# Reading a nanobody interface on Legionella IMP dehydrogenase

A tyrosine sits in a loop of our target, IMP dehydrogenase from Legionella, offering an aromatic ring beside polar backbone groups. The site also includes a partly hydrophobic helical face, an acidic stretch and several lysines. All structures and outcomes here are computed, and no experiment supports the verdicts on binding.

Target sequence: MEIKEAMTENPTYCHPDSTLRELAKVMKSLDTGVIPIGDGEKLHGIVTDRDITLSLAEEAHPDQTKARDIMHKGVYYCYEEDTIEKAAQDMSKLQVRRLIVLDNEKNKKMVGILSIGDIARATHDKQTCGKVINQVSEERQSAH

Starting nanobody: EVQLVESGGGLVQAGGSLRLSCVASGINVENSQLAWYRQPPGNERDWVATIVREFLFYADSVKGRFTVSRDNAKNTLYLQMNSLEPEDTATYYCWDYNNRIWGQGTLVTVSS

Backbone model:
């Protein structure tokens, strides 16, 4: 299975100066837990719904805290025609939960985001491989 | 092929108003993630505003003065600029996030 078949397509971008409240509203409206943070041609990072929740627990002001203040900087890439198995290996090796999906190495156009959840869902849909979730038990404590 | 063409720039006095247009082809502005950027003389491009679906985002420096809108029938993105200041002098560009395409820009000069 290629990454483009499992990925979240055409993610909505927000600028690094977007506020926490603005990010939360976009997440709610688009039913997404992740937003890439970019400025023109440059991708700076990503913000997840967990990042917002943790920031609010630390009493961040939702109208004054910016995406740049809470985002995960440095993103790792994969290519849409690569396999999800390769992507899973890369995530494990790099100790990351998400990869930015580019169309190819030449153009480097961002076309999606691939998460561990996307891989798990795609594996479950193939049924014969769906038992991986029951079997593996998610021994990824280093991600905590 | 995706193209973005800005127009409506010109010379305006401080406190004045101007409306910029960005006519798109090869995409549908209704379903696109688009932004306005500006490049002041001798400086880097700065973000001005983004439209995505029903959401509008503005840089702090333009909030309350600038408004983004679109006309789906004309496939055009607009930037209404009110209460212009000399610091708003720049070349203004449309940006398409998905296709990573800039327009050619339109020059706005605000005189005191």

Numbering runs sequentially along each chain, not by an antibody scheme. Initially, the binder's CDR1 meets target T12 and Y13, CDR2 covers the helical face from E22 to L30, and CDR3 and the framework share target D39 to E41. Each mutant is built on and compared with the template, the best design so far.

## 1. R53->K + R100->W

What happens when two binder arginines become lysine and tryptophan?

Prediction: The mutant ranks about the same. In CDR2, lysine rests on target L30 as arginine does. In CDR3, W100 gives up a hydrogen bond to the target's E41 backbone, keeps K109, and spreads over Y13, E41, L43 and M110. Added packing may offset the lost bond. Neither replacement is kept.

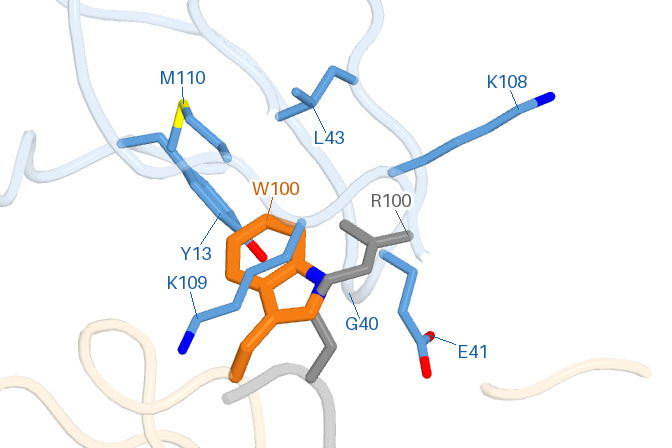
R100->W, with the old side chain gray, the new one orange, and target residues including Y13, E41 and K109 blue. Only one of the repeated predictions is pictured each time, with dashes for its possible hydrogen bonds; only those that persist from model to model count as bonds in the text.

## 2. N98->Q

Does a longer amide matter in CDR3?

Prediction: Predicted affinity is essentially unchanged. Asparagine only grazes target N10, K109 and M110, and glutamine adds an equally faint touch on Y13. The template stays.

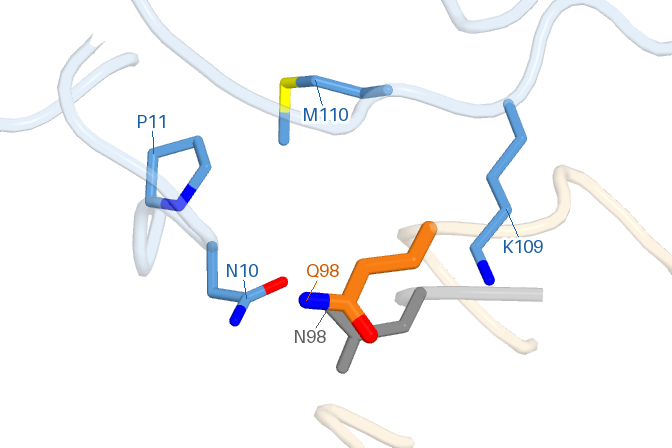
N98->Q near target N10, P11, K109 and M110.

## 3. Q33->N

And a shorter amide in CDR1?

Prediction: This is a far poorer predicted binder. Binder Q33 lies against target T12 and hydrogen-bonds to the Y13 backbone. With asparagine, no reliable binding arrangement emerges, perhaps because the amide cannot reach that backbone.

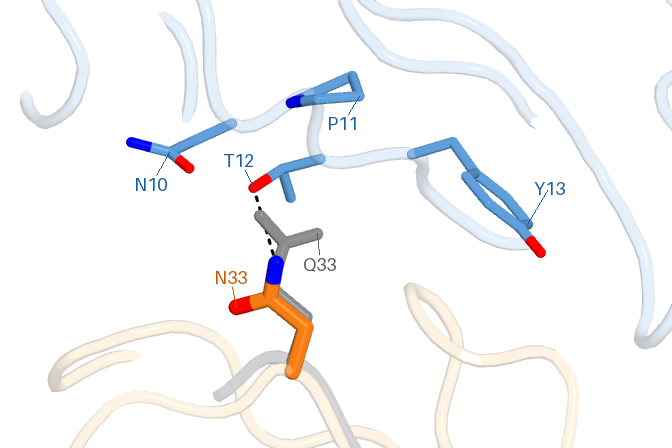
Q33->N beside target N10 to Y13.

## 4. Q33->I + R100->N

What about isoleucine there, with asparagine in CDR3?

Prediction: The mutant ranks lower. The nanobody docks differently, with I33 against target I84 and T123 and N100 brushing target Q127. Both original residues bond to target backbone, so removing them may release the original pose.

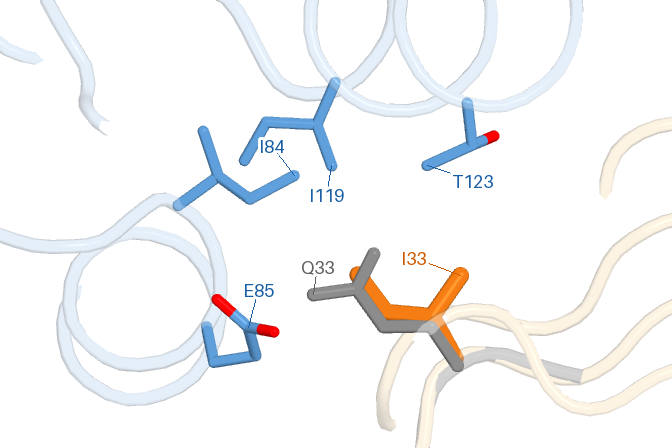
Q33->I near target I84 and T123, with the old binder laid onto the new pose.

## 5. F55->W

How does the helical face respond to a larger ring in CDR2?

Prediction: Predicted affinity decreases. Both rings touch target K25, V26 and S29, so the contacts do not explain the drop, though the extra bulk finds no new partner.

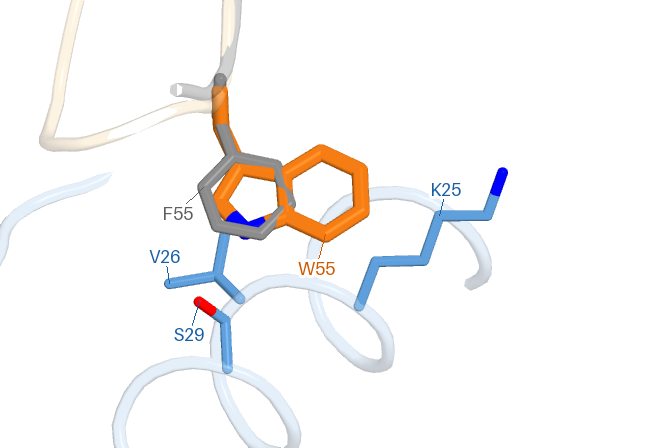
F55->W against target K25, V26 and S29.

## 6. Q33->F

Can an aromatic ring stand in for the CDR1 glutamine?

Prediction: The mutant is predicted to bind far worse, and cannot be placed with confidence. Phenylalanine's side chain cannot reproduce the hydrogen bond to the target's Y13 backbone. Taken with asparagine, this suggests that both reach and polarity matter.

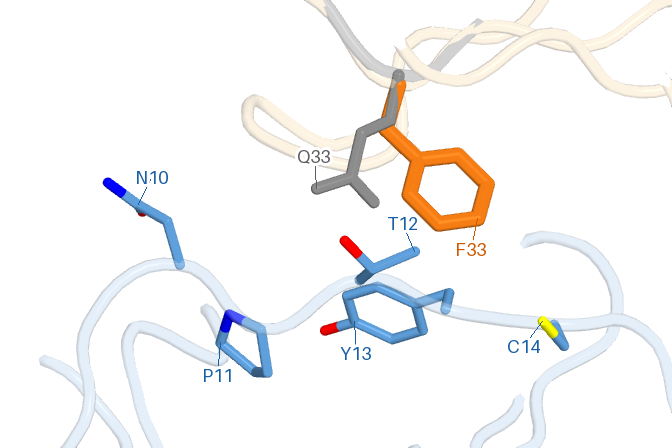
Q33->F laid onto the earlier design's pose, near target N10 to C14.

## 7. F55->L + R100->H

What follows from smaller side chains in both CDR2 and CDR3?

Prediction: This mutant is predicted to bind better, and becomes the template. L55 keeps target K25 and V26 but leaves S29. H100 keeps target K109 but lacks the bond to the E41 backbone. Elsewhere, binder V52 gains target L30, while binder E54 loses its bond to target S29 and binder W102 its packing against target E41. Leucine may let CDR2 settle more comfortably on the helix, but neither replacement can be credited alone.

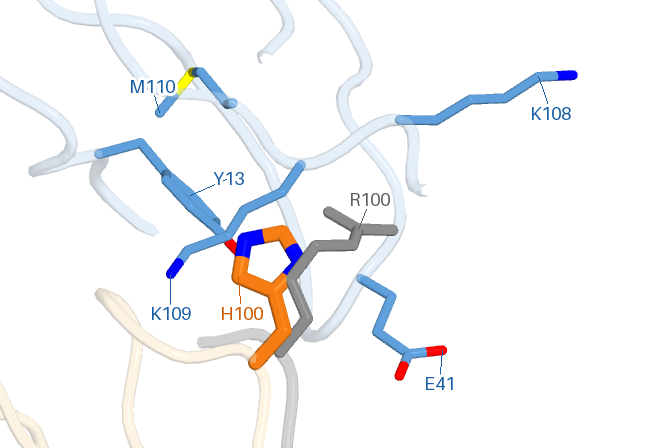
R100->H near target Y13, E41 and K109.

## 8. N98->W

What does a large aromatic side chain do at this CDR3 position?

Prediction: Predicted affinity increases. In the current template, N98 makes a backbone hydrogen bond with target K109. Tryptophan instead lies against target N10 and Y13 and bonds to the P11 backbone. Binder Q33 also gains packing on target Y13, and binder L55 on target L30. Indole probably suits this loop because it combines a broad face with a hydrogen-bond donor. W98 joins L55 and H100 in the template.

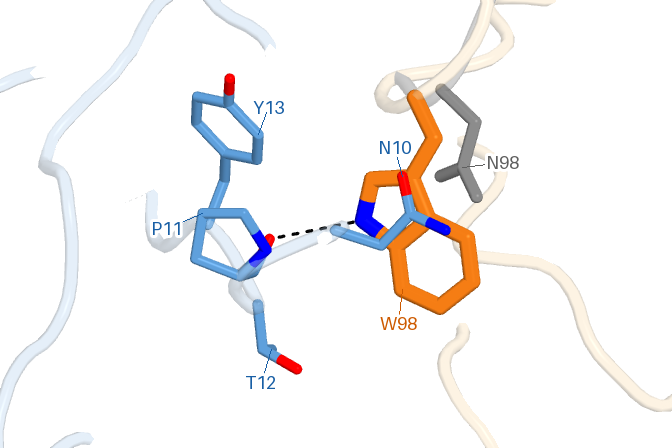
N98->W beside target N10, P11, T12 and Y13.

## 9. R53->K

How does this CDR2 replacement fare on its own?

Prediction: It ranks level with the template, which stays. Lysine retains target L30 but drops the bond that arginine now makes to the S29 backbone, suggesting that this bond contributes little.

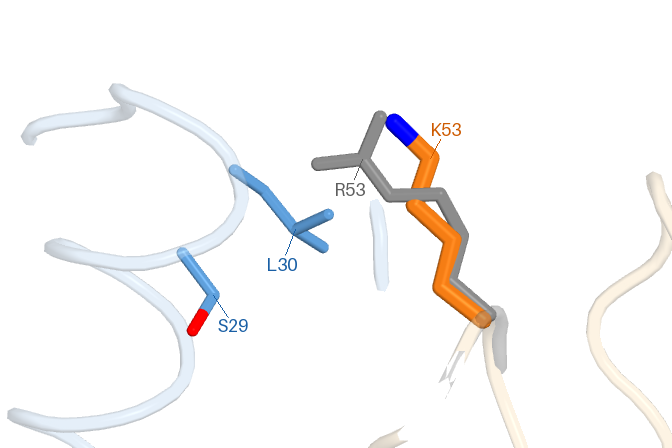
R53->K beside target S29 and L30.

## 10. L56->T

Does a small polar residue matter further along CDR2?

Prediction: Predicted affinity holds steady. Neither residue makes lasting contact with the target, which probably explains the indifference. The template keeps leucine.

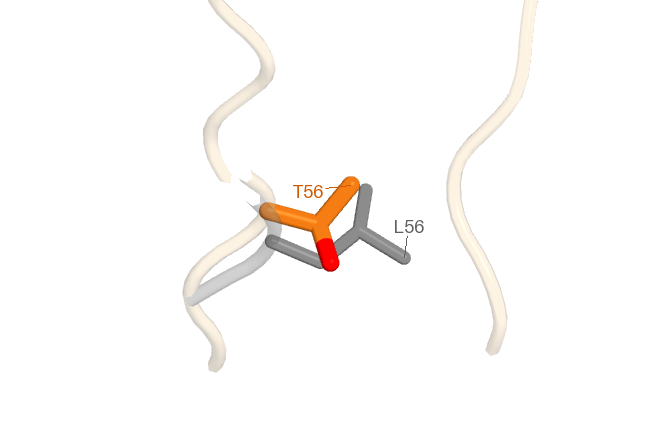
L56->T, with no target residue close enough to draw.

## 11. F57->Y

What is one added hydroxyl worth in CDR2?

Prediction: The mutant ranks far lower. The ring still meets target E22 and V26, but binder V52, L55 and W98 lose their packing on target T12, L30 and Y13, respectively. Accommodating the hydroxyl may shift the nanobody enough to loosen these contacts.

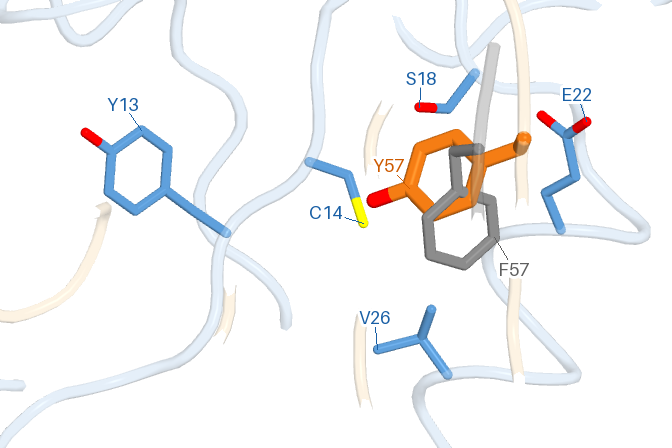
F57->Y among target C14, S18, E22 and V26.

## 12. R53->N + H100->V

What if asparagine enters CDR2 and valine enters CDR3?

Prediction: Predicted affinity decreases sharply. N53 bonds to target S29 but gives up L30, while V100 touches target E41 as well as K109. Binder L55 loses target S29 and L30, and binder Q33 its packing on target Y13. Since lysine is tolerated at binder position 53, length may matter there, although valine could share the blame.

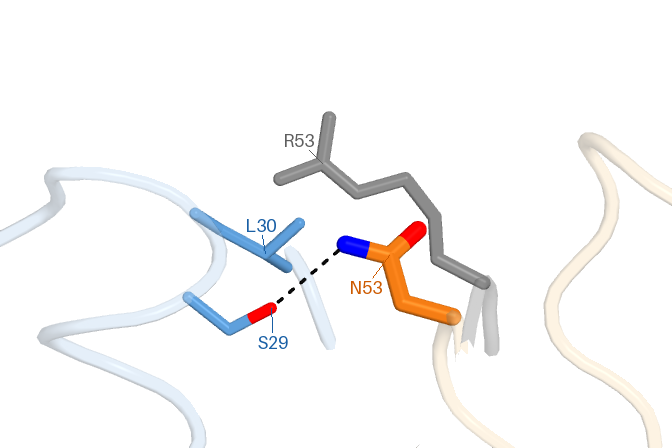
R53->N beside target S29 and L30.

## 13. Q33->H + R53->I

How do histidine in CDR1 and isoleucine in CDR2 combine?

Prediction: They make a much poorer predicted binder, with no dependable pose. The replaced residues bond to the target backbone at Y13 and S29 and cover T12, Y13 and L30. Earlier mutants make the loss of binder Q33 a plausible cause, but this pair does not isolate it.

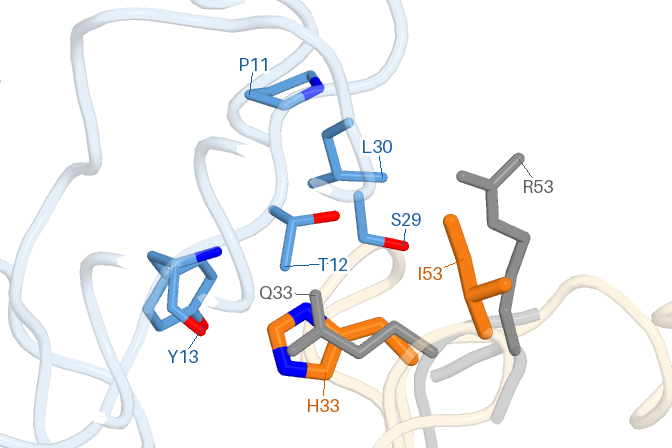
Q33->H + R53->I near target T12, Y13, S29 and L30.

## 14. L55->D + W98->I

What comes of an acid in CDR2 and a branched hydrocarbon in CDR3?

Prediction: The mutant is predicted to bind much worse, and its placement is uncertain. Aspartate would put charge where leucine meets the target's hydrophobic V26 and L30. Isoleucine lacks tryptophan's face for target Y13 and its donor for the P11 backbone. Either could be costly.

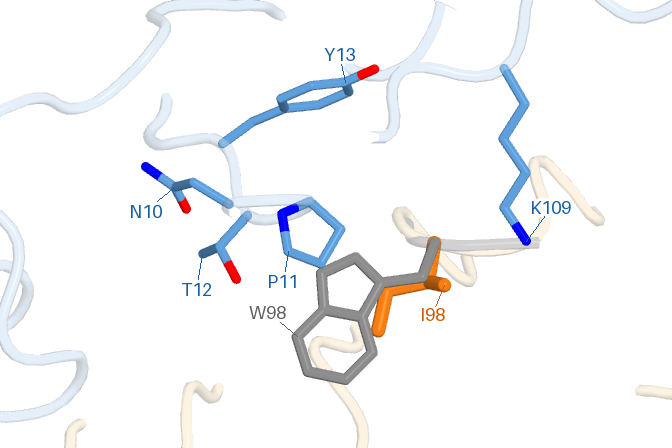
W98->I near target N10, P11, Y13 and K109.

## 15. W95->F

Does ring size matter at the start of CDR3?

Prediction: This mutant ranks far below the template. Tryptophan spans target G40 and E41, whereas phenylalanine reaches only G40. Binder V52 and L55 both lose target L30, although binder E54 regains its bond to target S29. The larger ring may help seat the whole nanobody.

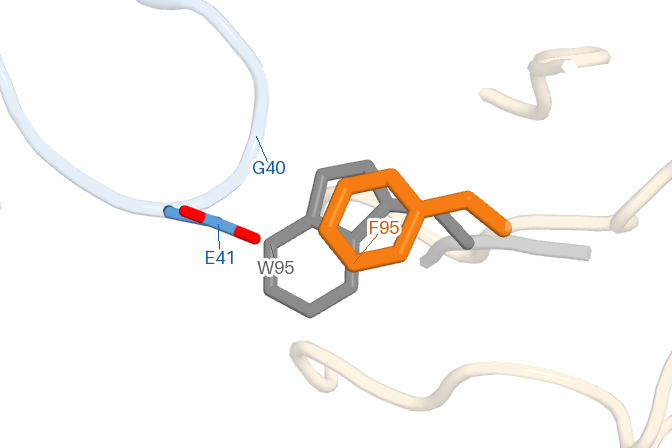
W95->F against target G40 and E41.

## 16. V52->Y + L55->I

How does CDR2 take an added ring and a shifted branch point?

Prediction: Predicted affinity falls steeply. Y52 keeps target L30 but loses T12, and I55 meets target K25 and V26 instead of V26, S29 and L30. Binder Q33, R53 and W98 lose packing on target Y13, L30 and N10, respectively, and binder K63 nears the like-charged target K66. New contacts, from binder R53 to target S29 and binder F57 to target C14, apparently cannot compensate. Either shape change could be responsible.

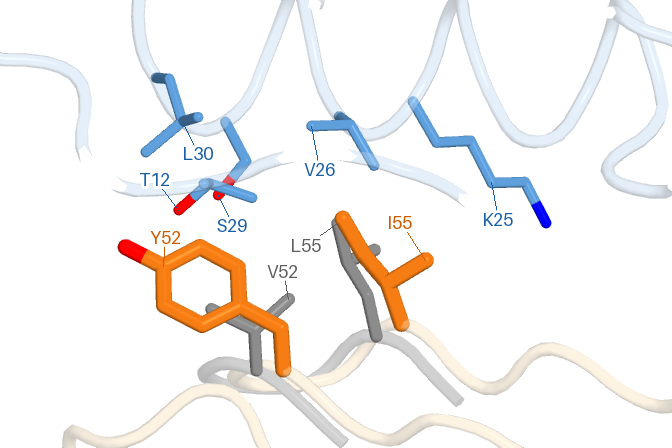
V52->Y + L55->I near target T12, K25, V26 and L30.

## 17. Y97->F

What is the effect of removing a hydroxyl from CDR3?

Prediction: The result is a far poorer predicted binder. The ring stays on target Y13, but binder W98 loses that partner and binder L55 loses target L30. The hydroxyl has no modelled hydrogen bond to the target, so the direct contacts leave its importance unexplained.

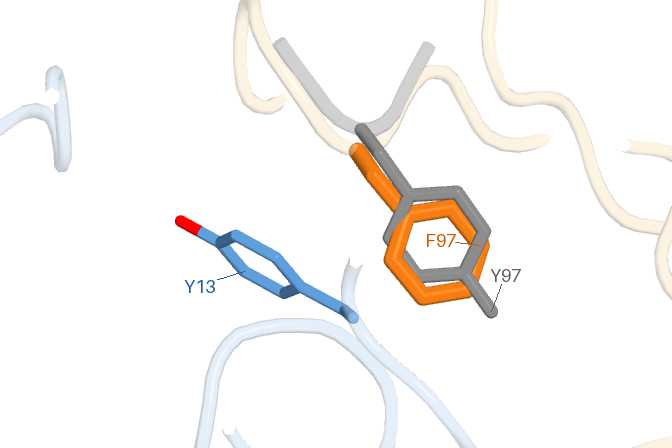
Y97->F beside target Y13.

## What does this target want?

The best design carries F55->L + N98->W + R100->H. It is predicted to bind far better than the starting nanobody, with a confidently modelled interface.

Final sequence: EVQLVESGGGLVQAGGSLRLSCVASGINVENSQLAWYRQPPGNERDWVATIVRELLFYADSVKGRFTVSRDNAKNTLYLQMNSLEPEDTATYYCWDYWNHIWGQGTLVTVSS

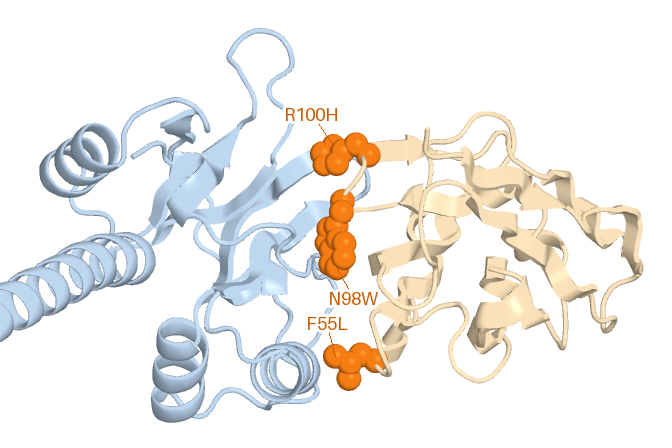
The final complex, with the target pale blue, the binder pale orange and the side chains that differ from the start as orange spheres.

Around target Y13, the predictions favor packing combined with hydrogen bonds to backbone. The binder supplies these through glutamine at 33 and tryptophan at 98, supported by tyrosine at 97.

On the target's helical face, they favor moderately sized hydrophobic binder residues, V52, L55 and F57, with a long arginine or lysine at 53 lying on target L30.

At target G40 and E41, they favor the broad ring of binder W95. Framework Y37 and W102 hydrogen-bond to the acidic stretch, and binder D60 pairs with target K66, though no mutant tests these three. Binder H100 rests on target K109, but its benefit is never separated from that of L55.

The predictions argue against replacing binder Q33, enlarging the ring at 55, shrinking W95, adding a hydroxyl at 57 or removing one at 97. Paired replacements also cast doubt on charge at 55, bulk at 52 and shorter side chains at 53. Even a conservative replacement can keep its own contacts while loosening those of another loop.